# Reading a minibinder's interface with a Knr4/Smi1-like protein

The surface this binder covers takes in a helix near the target's C-terminus, a glycine-rich loop, and neighbouring strands and loops dotted with acidic side chains. The target is a Knr4/Smi1-like domain-containing protein from Oceanospirillales, possibly just one domain of it, and the binder has 91 residues. All structures and binding effects here are inferred by computation, not observed.

Target sequence: MGFDEGALKSIEVKLKIEIPPVYRRFLLDFPGSLVTGKETGVFYSVDQIVRSTEASRSYQEPDWPQPFPLNLLAVGWNGGGSIYCVREGEPGNMVYLFSHERGDVDPSETLTLETFIALWGSE

Starting binder: PFFFSYFDDRVYRDIIRAAAEALEEVANYSPEEREEAIRAFRRILQEARKEGRIIAEGDDDDEEAFEELKREIIREIREVLARARRAARAA

This is the structural model for those sequences.
């Protein structure tokens, strides 16, 4: 139910990334109300996190200023051309929006983790 | 179209920014007023996604319909903030 230590290890091994500690703690105490079955909003499964991060890493347009950074971990989807991420090497209390339209993080769309969960959670 | 593309991402970014800014102000109020505002914002955002999907799935990609939806949703967010302000002053 939700995320246990084995699930978190699976994410880290598959993506070759260290889950930022604040986000890691949130996943270990993951609210059951966020297990919605929806594609948009806060990701609630290992599969969503891994597949969305891998898909983002594998996709690029020639005119992007940079490929999807390897230090970003997908944590949610806004339902459009952008994906919410936490950044490895940071605490994980800030959530960035990577715009696939721009091929870059949009700093004007950055949220705290608390605000991201508040607005994109089902309850 | 993009990796996760479907409908107008710009509309949702503006709506979320407005809600996040409103929530930053409400964070200075009582926990009860903050929780009530969060519930209201969530309902508003759920309707925005539902209505936005209907517009996107229609026969045309009507930019004016998306802009009208955005204005209406931002107006609703501002109304929630105004109610929270009044409640905070009354306490």
């Amino acid at each position: 139910m939700g995320f246990d230590e084995g699930a978190l290890k699976s994410i880290e091994v598959k993506l070759k990334i260290e889950i930022p500690p604040v986000y890691r703690r949130f996943l270990l105490d993951f609210p059951g109300s966020l297990v919605t079955g929806k594609e948009t909003g806060v990701f609630y499964s290992v599969d969503q996190i891994v597949r969305s991060t891998e898909a983002s890493r594998s996709y690029q347009e020639p005119d992007w200023p940079q490929p999807f950074p390897l230090n970003l971990l997908a944590v949610g989807w806004n339902g459009g051309g952008s994906i919410y991420c936490v950044r490895e090497g940071e605490p994980g209390n800030m959530v960035y929006l990577f715009s696939h339209e721009r091929g870059d993080v949009d700093p004007s769309e950055t949220l705290t983790l608390e605000t991201f969960i508040a607005l994109w959670g089902s309850e | 179209p993009f990796f996760f593309s479907y409908f107008d991402d710009r509309v949702y970014r503006d709506i979320i920014r407005a809600a996040a800014e409103a929530l930053e102000e409400v964070a200075n109020y009582s926990p009860e007023e903050r929780e009530e505002a969060i519930r209201a914002f969530r309902r508003i955002l759920q309707e925005a996604r539902k209505e936005g999907r209907i517009i996107a799935e229609g026969d045309d990609d009507d930019e004016e319909a998306f802009e009208e939806l955005k204005r209406e949703i931002i107006r609703e967010i501002r109304e929630v903030l105004a109610r929270a302000r009044r409640a905070a002053r009354a306490a």

Each mutant is built on the baseline, the best design so far, and compared with it.

## R49Q

Does R49Q, in the binder's second helix, compromise binding? Yes, the prediction is far worse. R49 only grazes target T40 and W120, yet with glutamine the binder cannot be placed with confidence. Such light contacts do not explain so large a loss. The starting design remains the baseline.

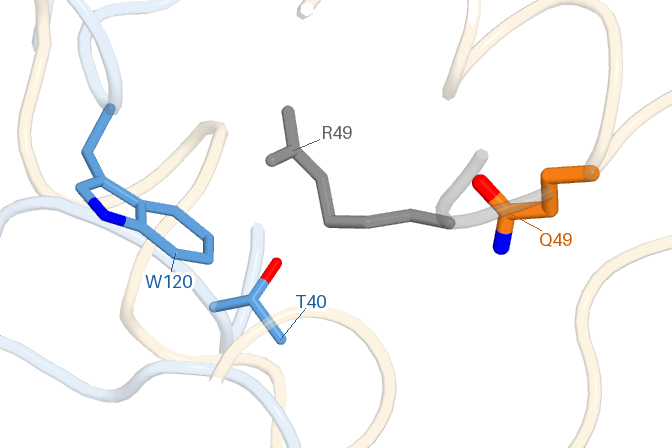
R49Q, laid onto the earlier pose, near T40 and W120, with the old side chain gray, the new one orange and target residues blue. In every panel, a dashed line is a polar contact in that particular model; the text goes by what most predictions agree on, which may be fewer bonds.

## Y12I+R49Q

Can you tell whether Y12I, in the first helix, together with R49Q improves or worsens binding? The pair improves predicted binding greatly. Y12 has no consistent contact, whereas I12 rests against target N78 and W120, and Q49 now meets W120 too. Binder F2, S5 and Y6 gain contacts, while R13 loses salt bridges to target E101 and D106.

Since R49Q alone fares badly, Y12I makes the difference when glutamine is present, perhaps because a compact hydrophobic group fits better beside the tryptophan. Y12I is not tested alone. Both mutations enter the baseline.

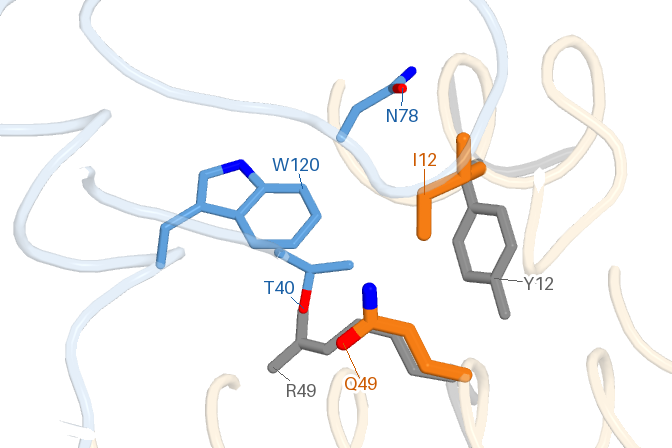
Y12I+R49Q with target T40, N78 and W120.

## A19Y

Is A19Y, in the first helix, likely to gain or lose affinity? It is predicted to lose a great deal. A19 sits against target L119, and with tyrosine no reliable binding arrangement emerges. The ring probably needs more room than this close approach allows, so alanine stays.

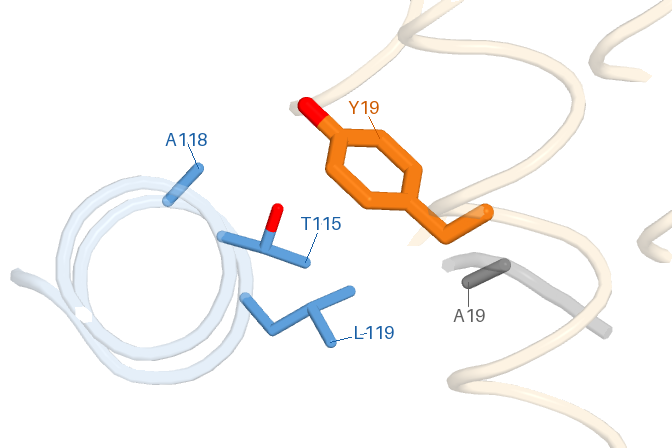
A19Y with target T115, A118 and L119.

## F7M

Would you expect F7M, early in the first helix, to keep, gain or lose binding? It is expected to keep it. Both residues hydrogen-bond backbone to backbone with target G79, which asks little of the side chain. Binder Q49 adds a bond to the backbone of target N78, without evident benefit. The baseline keeps F7.

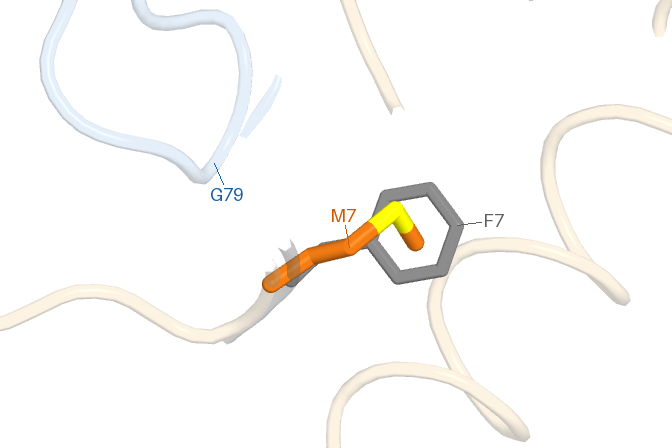
F7M with target G79.

## L45M

Does L45M, in the second helix, compromise binding? Yes, predicted binding is weaker. Leucine lies against target L119, which methionine only brushes, and binder R42 loses contact with target E123. Branched leucine may fill this space better than a slender, flexible chain, and it is retained.

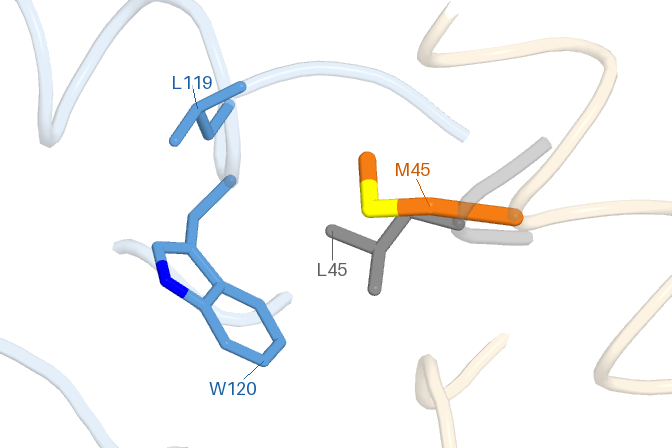
L45M with target L119 and W120.

## Q46S

Does Q46S, one residue along, improve or worsen binding? It improves it in the prediction. Glutamine skims target K38, S122 and E123, while serine skims only K38. Binder R42 gains a hydrogen bond to the backbone of target S122, so the shorter neighbour may leave it room to settle. Q46S joins the baseline.

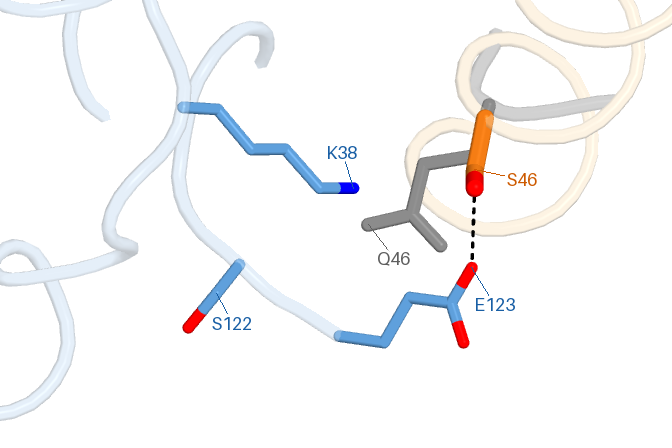
Q46S with target K38, S122 and E123.

## R42Q

How would you assess R42Q, also in the second helix: likely to gain affinity or lose it? Likely neither; predicted affinity holds. Arginine hydrogen-bonds to the backbone of target I117, A118 and S122 and leans on A118, G121 and E123. Glutamine keeps just the A118 bond and the G121 contact. The fuller network appears dispensable, which casts doubt on the S122 bond as the reason for the Q46S gain. R42 stays.

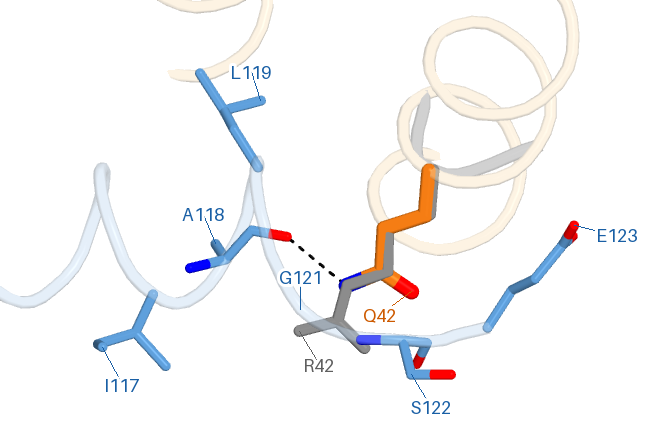
R42Q with target I117, A118, G121, S122 and E123.

## I16F

Should I16F, midway along the first helix, keep, gain or lose binding? It is expected to lose heavily. Isoleucine contacts target W120, and phenylalanine reaches L119 as well. But binder I12 loses W120, A19 loses L119, and R42 loses its S122 bond. The ring seems to push its neighbours off the target, and a new salt bridge from binder R13 to target D106 does not compensate. I16 remains.

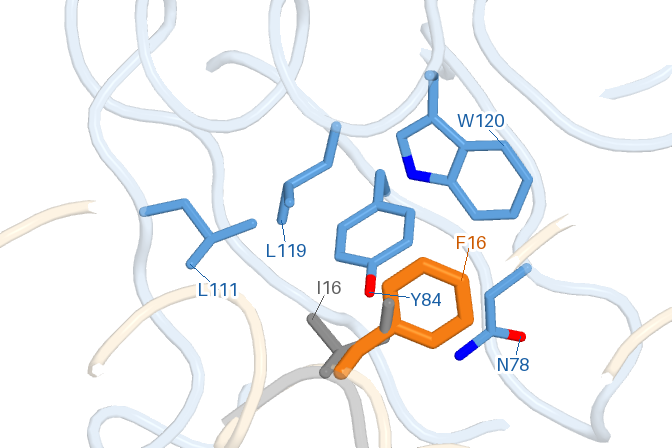
I16F with target Y84, L111, L119 and W120.

## D8L

Is binding compromised by D8L, near the start of the first helix? No, it is predicted to strengthen. Aspartate makes no lasting contact, while leucine lies against target G80, where the absence of a side chain leaves backbone open to cover.

Nearby contacts rearrange. Binder S5 trades packing against G80 for a backbone hydrogen bond, Y6 leaves target E39 and W77 for E101, and R10 forms a salt bridge with E101. Covering the loop and removing a negative charge near an acidic surface may both help. D8L is carried forward.

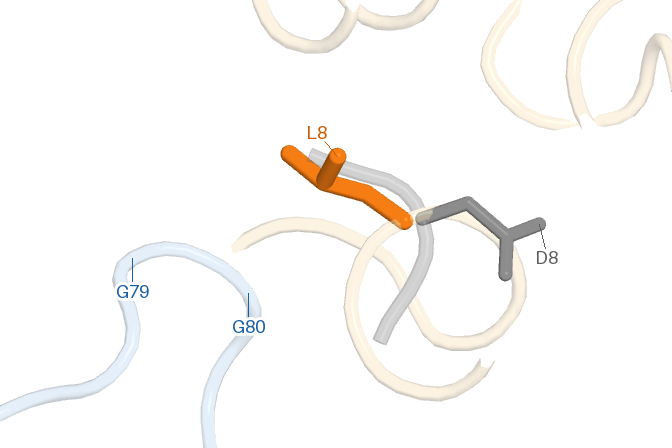
D8L with target G79 and G80.

## Y6R

Can you say whether Y6R, at the head of that helix, improves or worsens binding? Neither; it looks neutral in the model. Tyrosine rests on target H100 and E101, while arginine hardly reaches E101. The ring's contacts seem optional, and an opposite charge nearby brings no automatic reward. Y6 is kept.

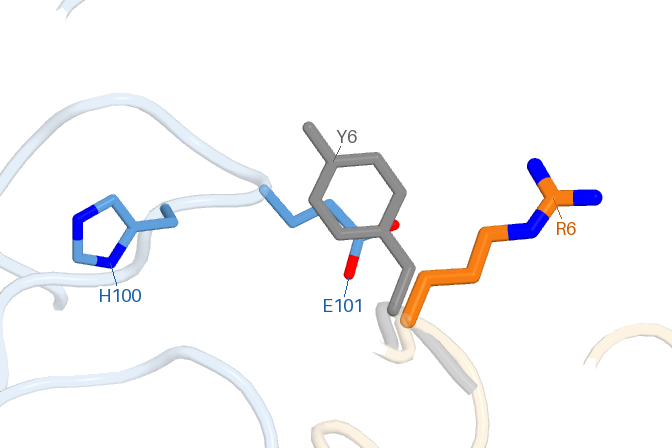
Y6R with target H100 and E101.

## P1M

Is P1M, at the binder's N-terminus, likely to gain or lose affinity? Predicted affinity holds. Proline has no stable contact, and methionine just brushes target E39 and W77, probably too loosely to matter. The baseline is unchanged.

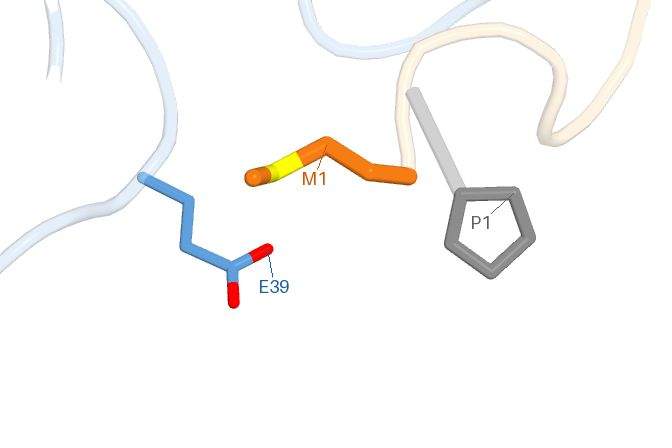
P1M with target E39.

## N28G

What would you expect of N28G, late in the first helix: binding kept, gained or lost? Kept, by the prediction. Neither residue engages the target. Glycine can destabilize a helix, but no cost shows here. N28 stays.

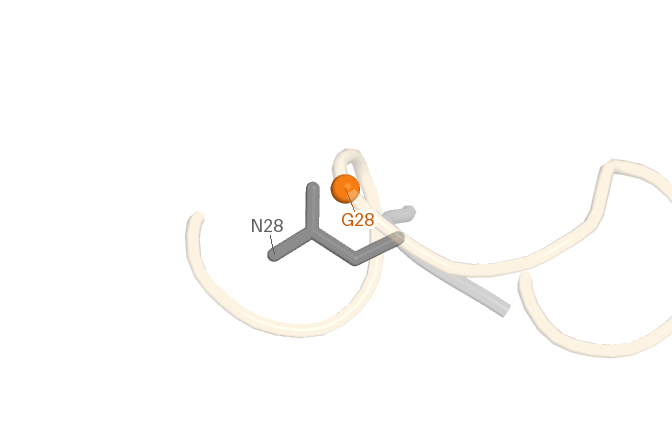
N28G, with no target residue close enough to draw.

## I15V+I16T

Does I15V+I16T, in the first helix, compromise binding? No, predicted binding is intact. Position 15 has no regular target contact either way. In this baseline I16 nestles against target L111, L119 and W120, while threonine only grazes these and Y84. Binder L45 picks up L119, and D14 comes near the like-charged target E109.

Within this pair, a smaller, more polar residue at 16 is tolerated, which fits the idea that phenylalanine's trouble is bulk. Neither mutation is adopted.

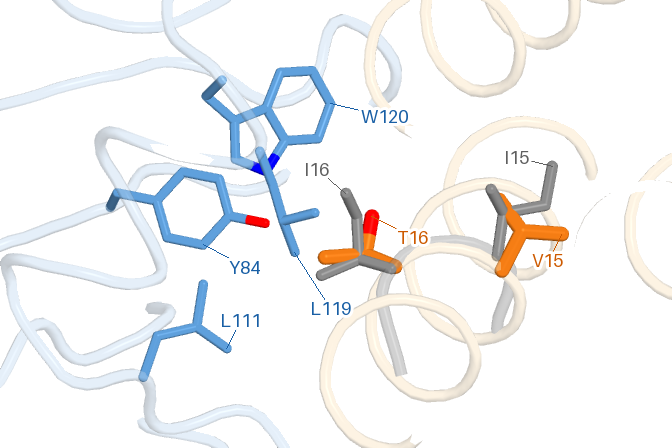
I15V+I16T with target Y84, L111, L119 and W120.

## D9E

Does D9E, facing the glycine-rich loop, improve or worsen binding? It worsens it in the prediction. Both acids hydrogen-bond to target N78 and S82 and lie against G80, but glutamate loses the bond to the S82 backbone. It also escapes the like charge of target E101, and binder R13 gains a salt bridge to target D106, yet these do not make up the loss. Aspartate's shorter reach probably suits the loop, and it stays.

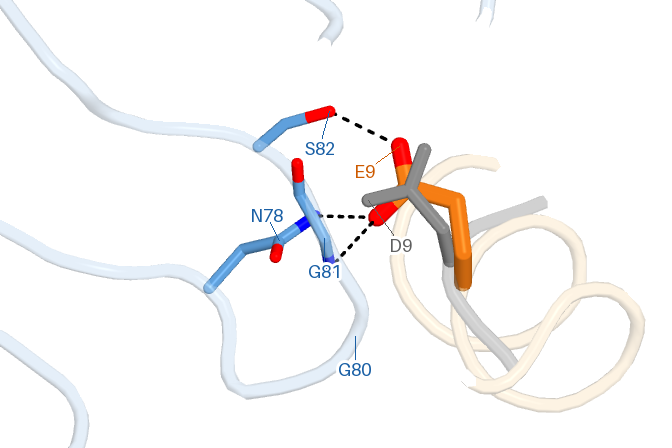
D9E with target N78, G80, G81 and S82.

## V80A

Would you judge V80A, in the binder's third helix, likely to gain or lose affinity? Neither; affinity probably holds. Neither side chain has a steady hold on the target. The salt bridge from binder R34 to target E114 disappears, suggesting that it contributes little. V80 is retained.

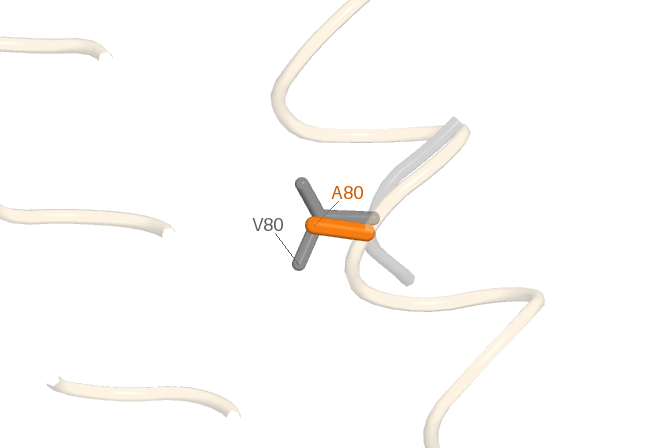
V80A, with no target residue near enough to show.

## K50E

Should K50E, in the second helix, keep, gain or lose binding? It is expected to keep it. The charge reverses, but neither residue has a persistent partner on the target, which probably explains the indifference. K50 remains.

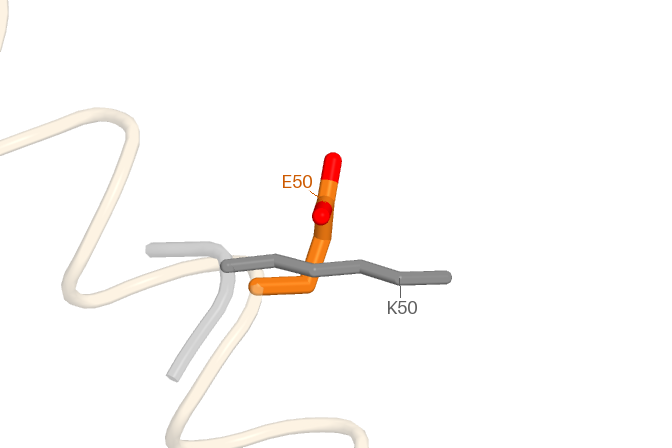
K50E, with no target residue within drawing range.

## S5E

Does S5E, in the binder's opening loop, compromise binding? No, modelled binding is unchanged. Serine and glutamate make the same backbone hydrogen bond with target G80, so, as at position 7, the main chain seems to do the work. S5 stays.

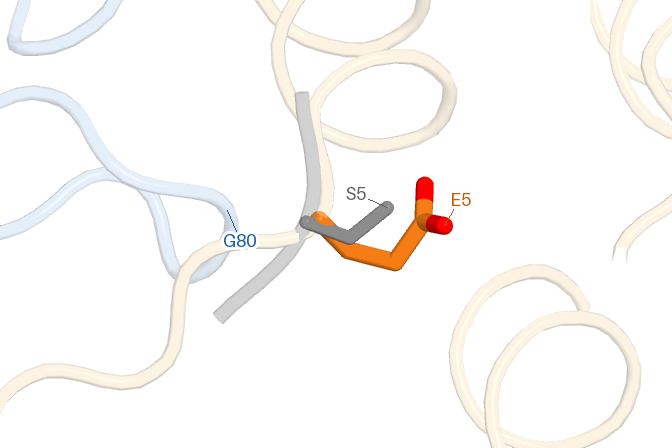
S5E with target G80.

## I12F+Q49R

Can you tell whether I12F+Q49R, spanning the first two helices, improves or worsens binding? The pair worsens predicted binding. F12 keeps isoleucine's contacts with target N78 and W120 and adds G79. R49 keeps W120 and adds target T40, but lacks glutamine's hydrogen bond to the N78 backbone. Binder L45 shifts from W120 to L119, and R53 gains a salt bridge to target E39.

Crowding around W120 or the lost bond could be responsible, but the two mutations cannot be separated here. Neither is kept.

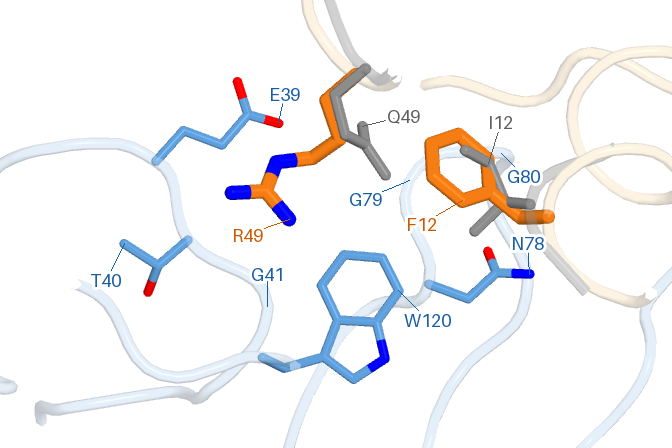
I12F+Q49R with target T40, N78, G79 and W120.

## I16V

Is I16V, in the first helix, likely to gain or lose affinity? Likely neither; predicted affinity holds. Valine keeps target L111 and W120 while giving up L119. As with threonine, trimming this side chain appears harmless. The baseline keeps isoleucine.

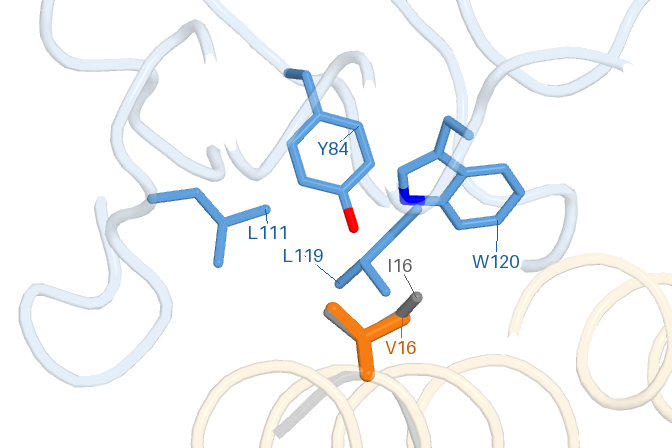
I16V with target Y84, L111, L119 and W120.

## The resulting design

The best design carries D8L+Y12I+Q46S+R49Q. It is predicted to bind far better than the start, and its interface is modelled with confidence.

Final binder: PFFFSYFLDRVIRDIIRAAAEALEEVANYSPEEREEAIRAFRRILSEAQKEGRIIAEGDDDDEEAFEELKREIIREIREVLARARRAARAA

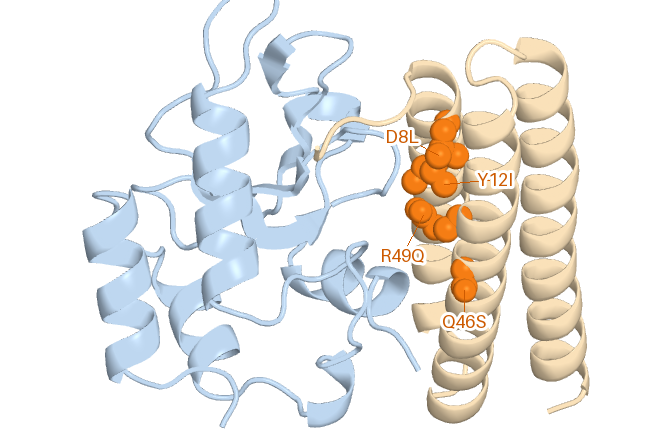
The final complex, with the target pale blue, the binder pale orange and the side chains that differ from the start as orange spheres.

## What this target wants

Around target L111, L119 and W120, the predictions favor compact hydrophobic side chains: isoleucine at binder position 12, isoleucine or valine at 16, alanine at 19 and leucine at 45. Binder L23 and F41 also cover L119, though neither is varied. Glutamine at 49 is favored in company with I12, and serine is preferred to glutamine at 46.

Along the target's glycine-rich loop, they favor leucine at binder position 8 to cover G80 and aspartate at 9 to hydrogen-bond with N78 and S82. Binder R10, R13 and R17 pair with target E101 and E109, although their individual worth is untested. Positions 5, 6, 7 and 42 touch the target but tolerate the replacements tried.

The predictions argue against aromatic bulk at 16 and 19, methionine at 45, glutamate at 9, glutamine at 49 while Y12 remains, and the pairing of F12 with R49. Across these mutants, an added contact or salt bridge seems to matter less than a side chain sized to let its neighbours sit against the target.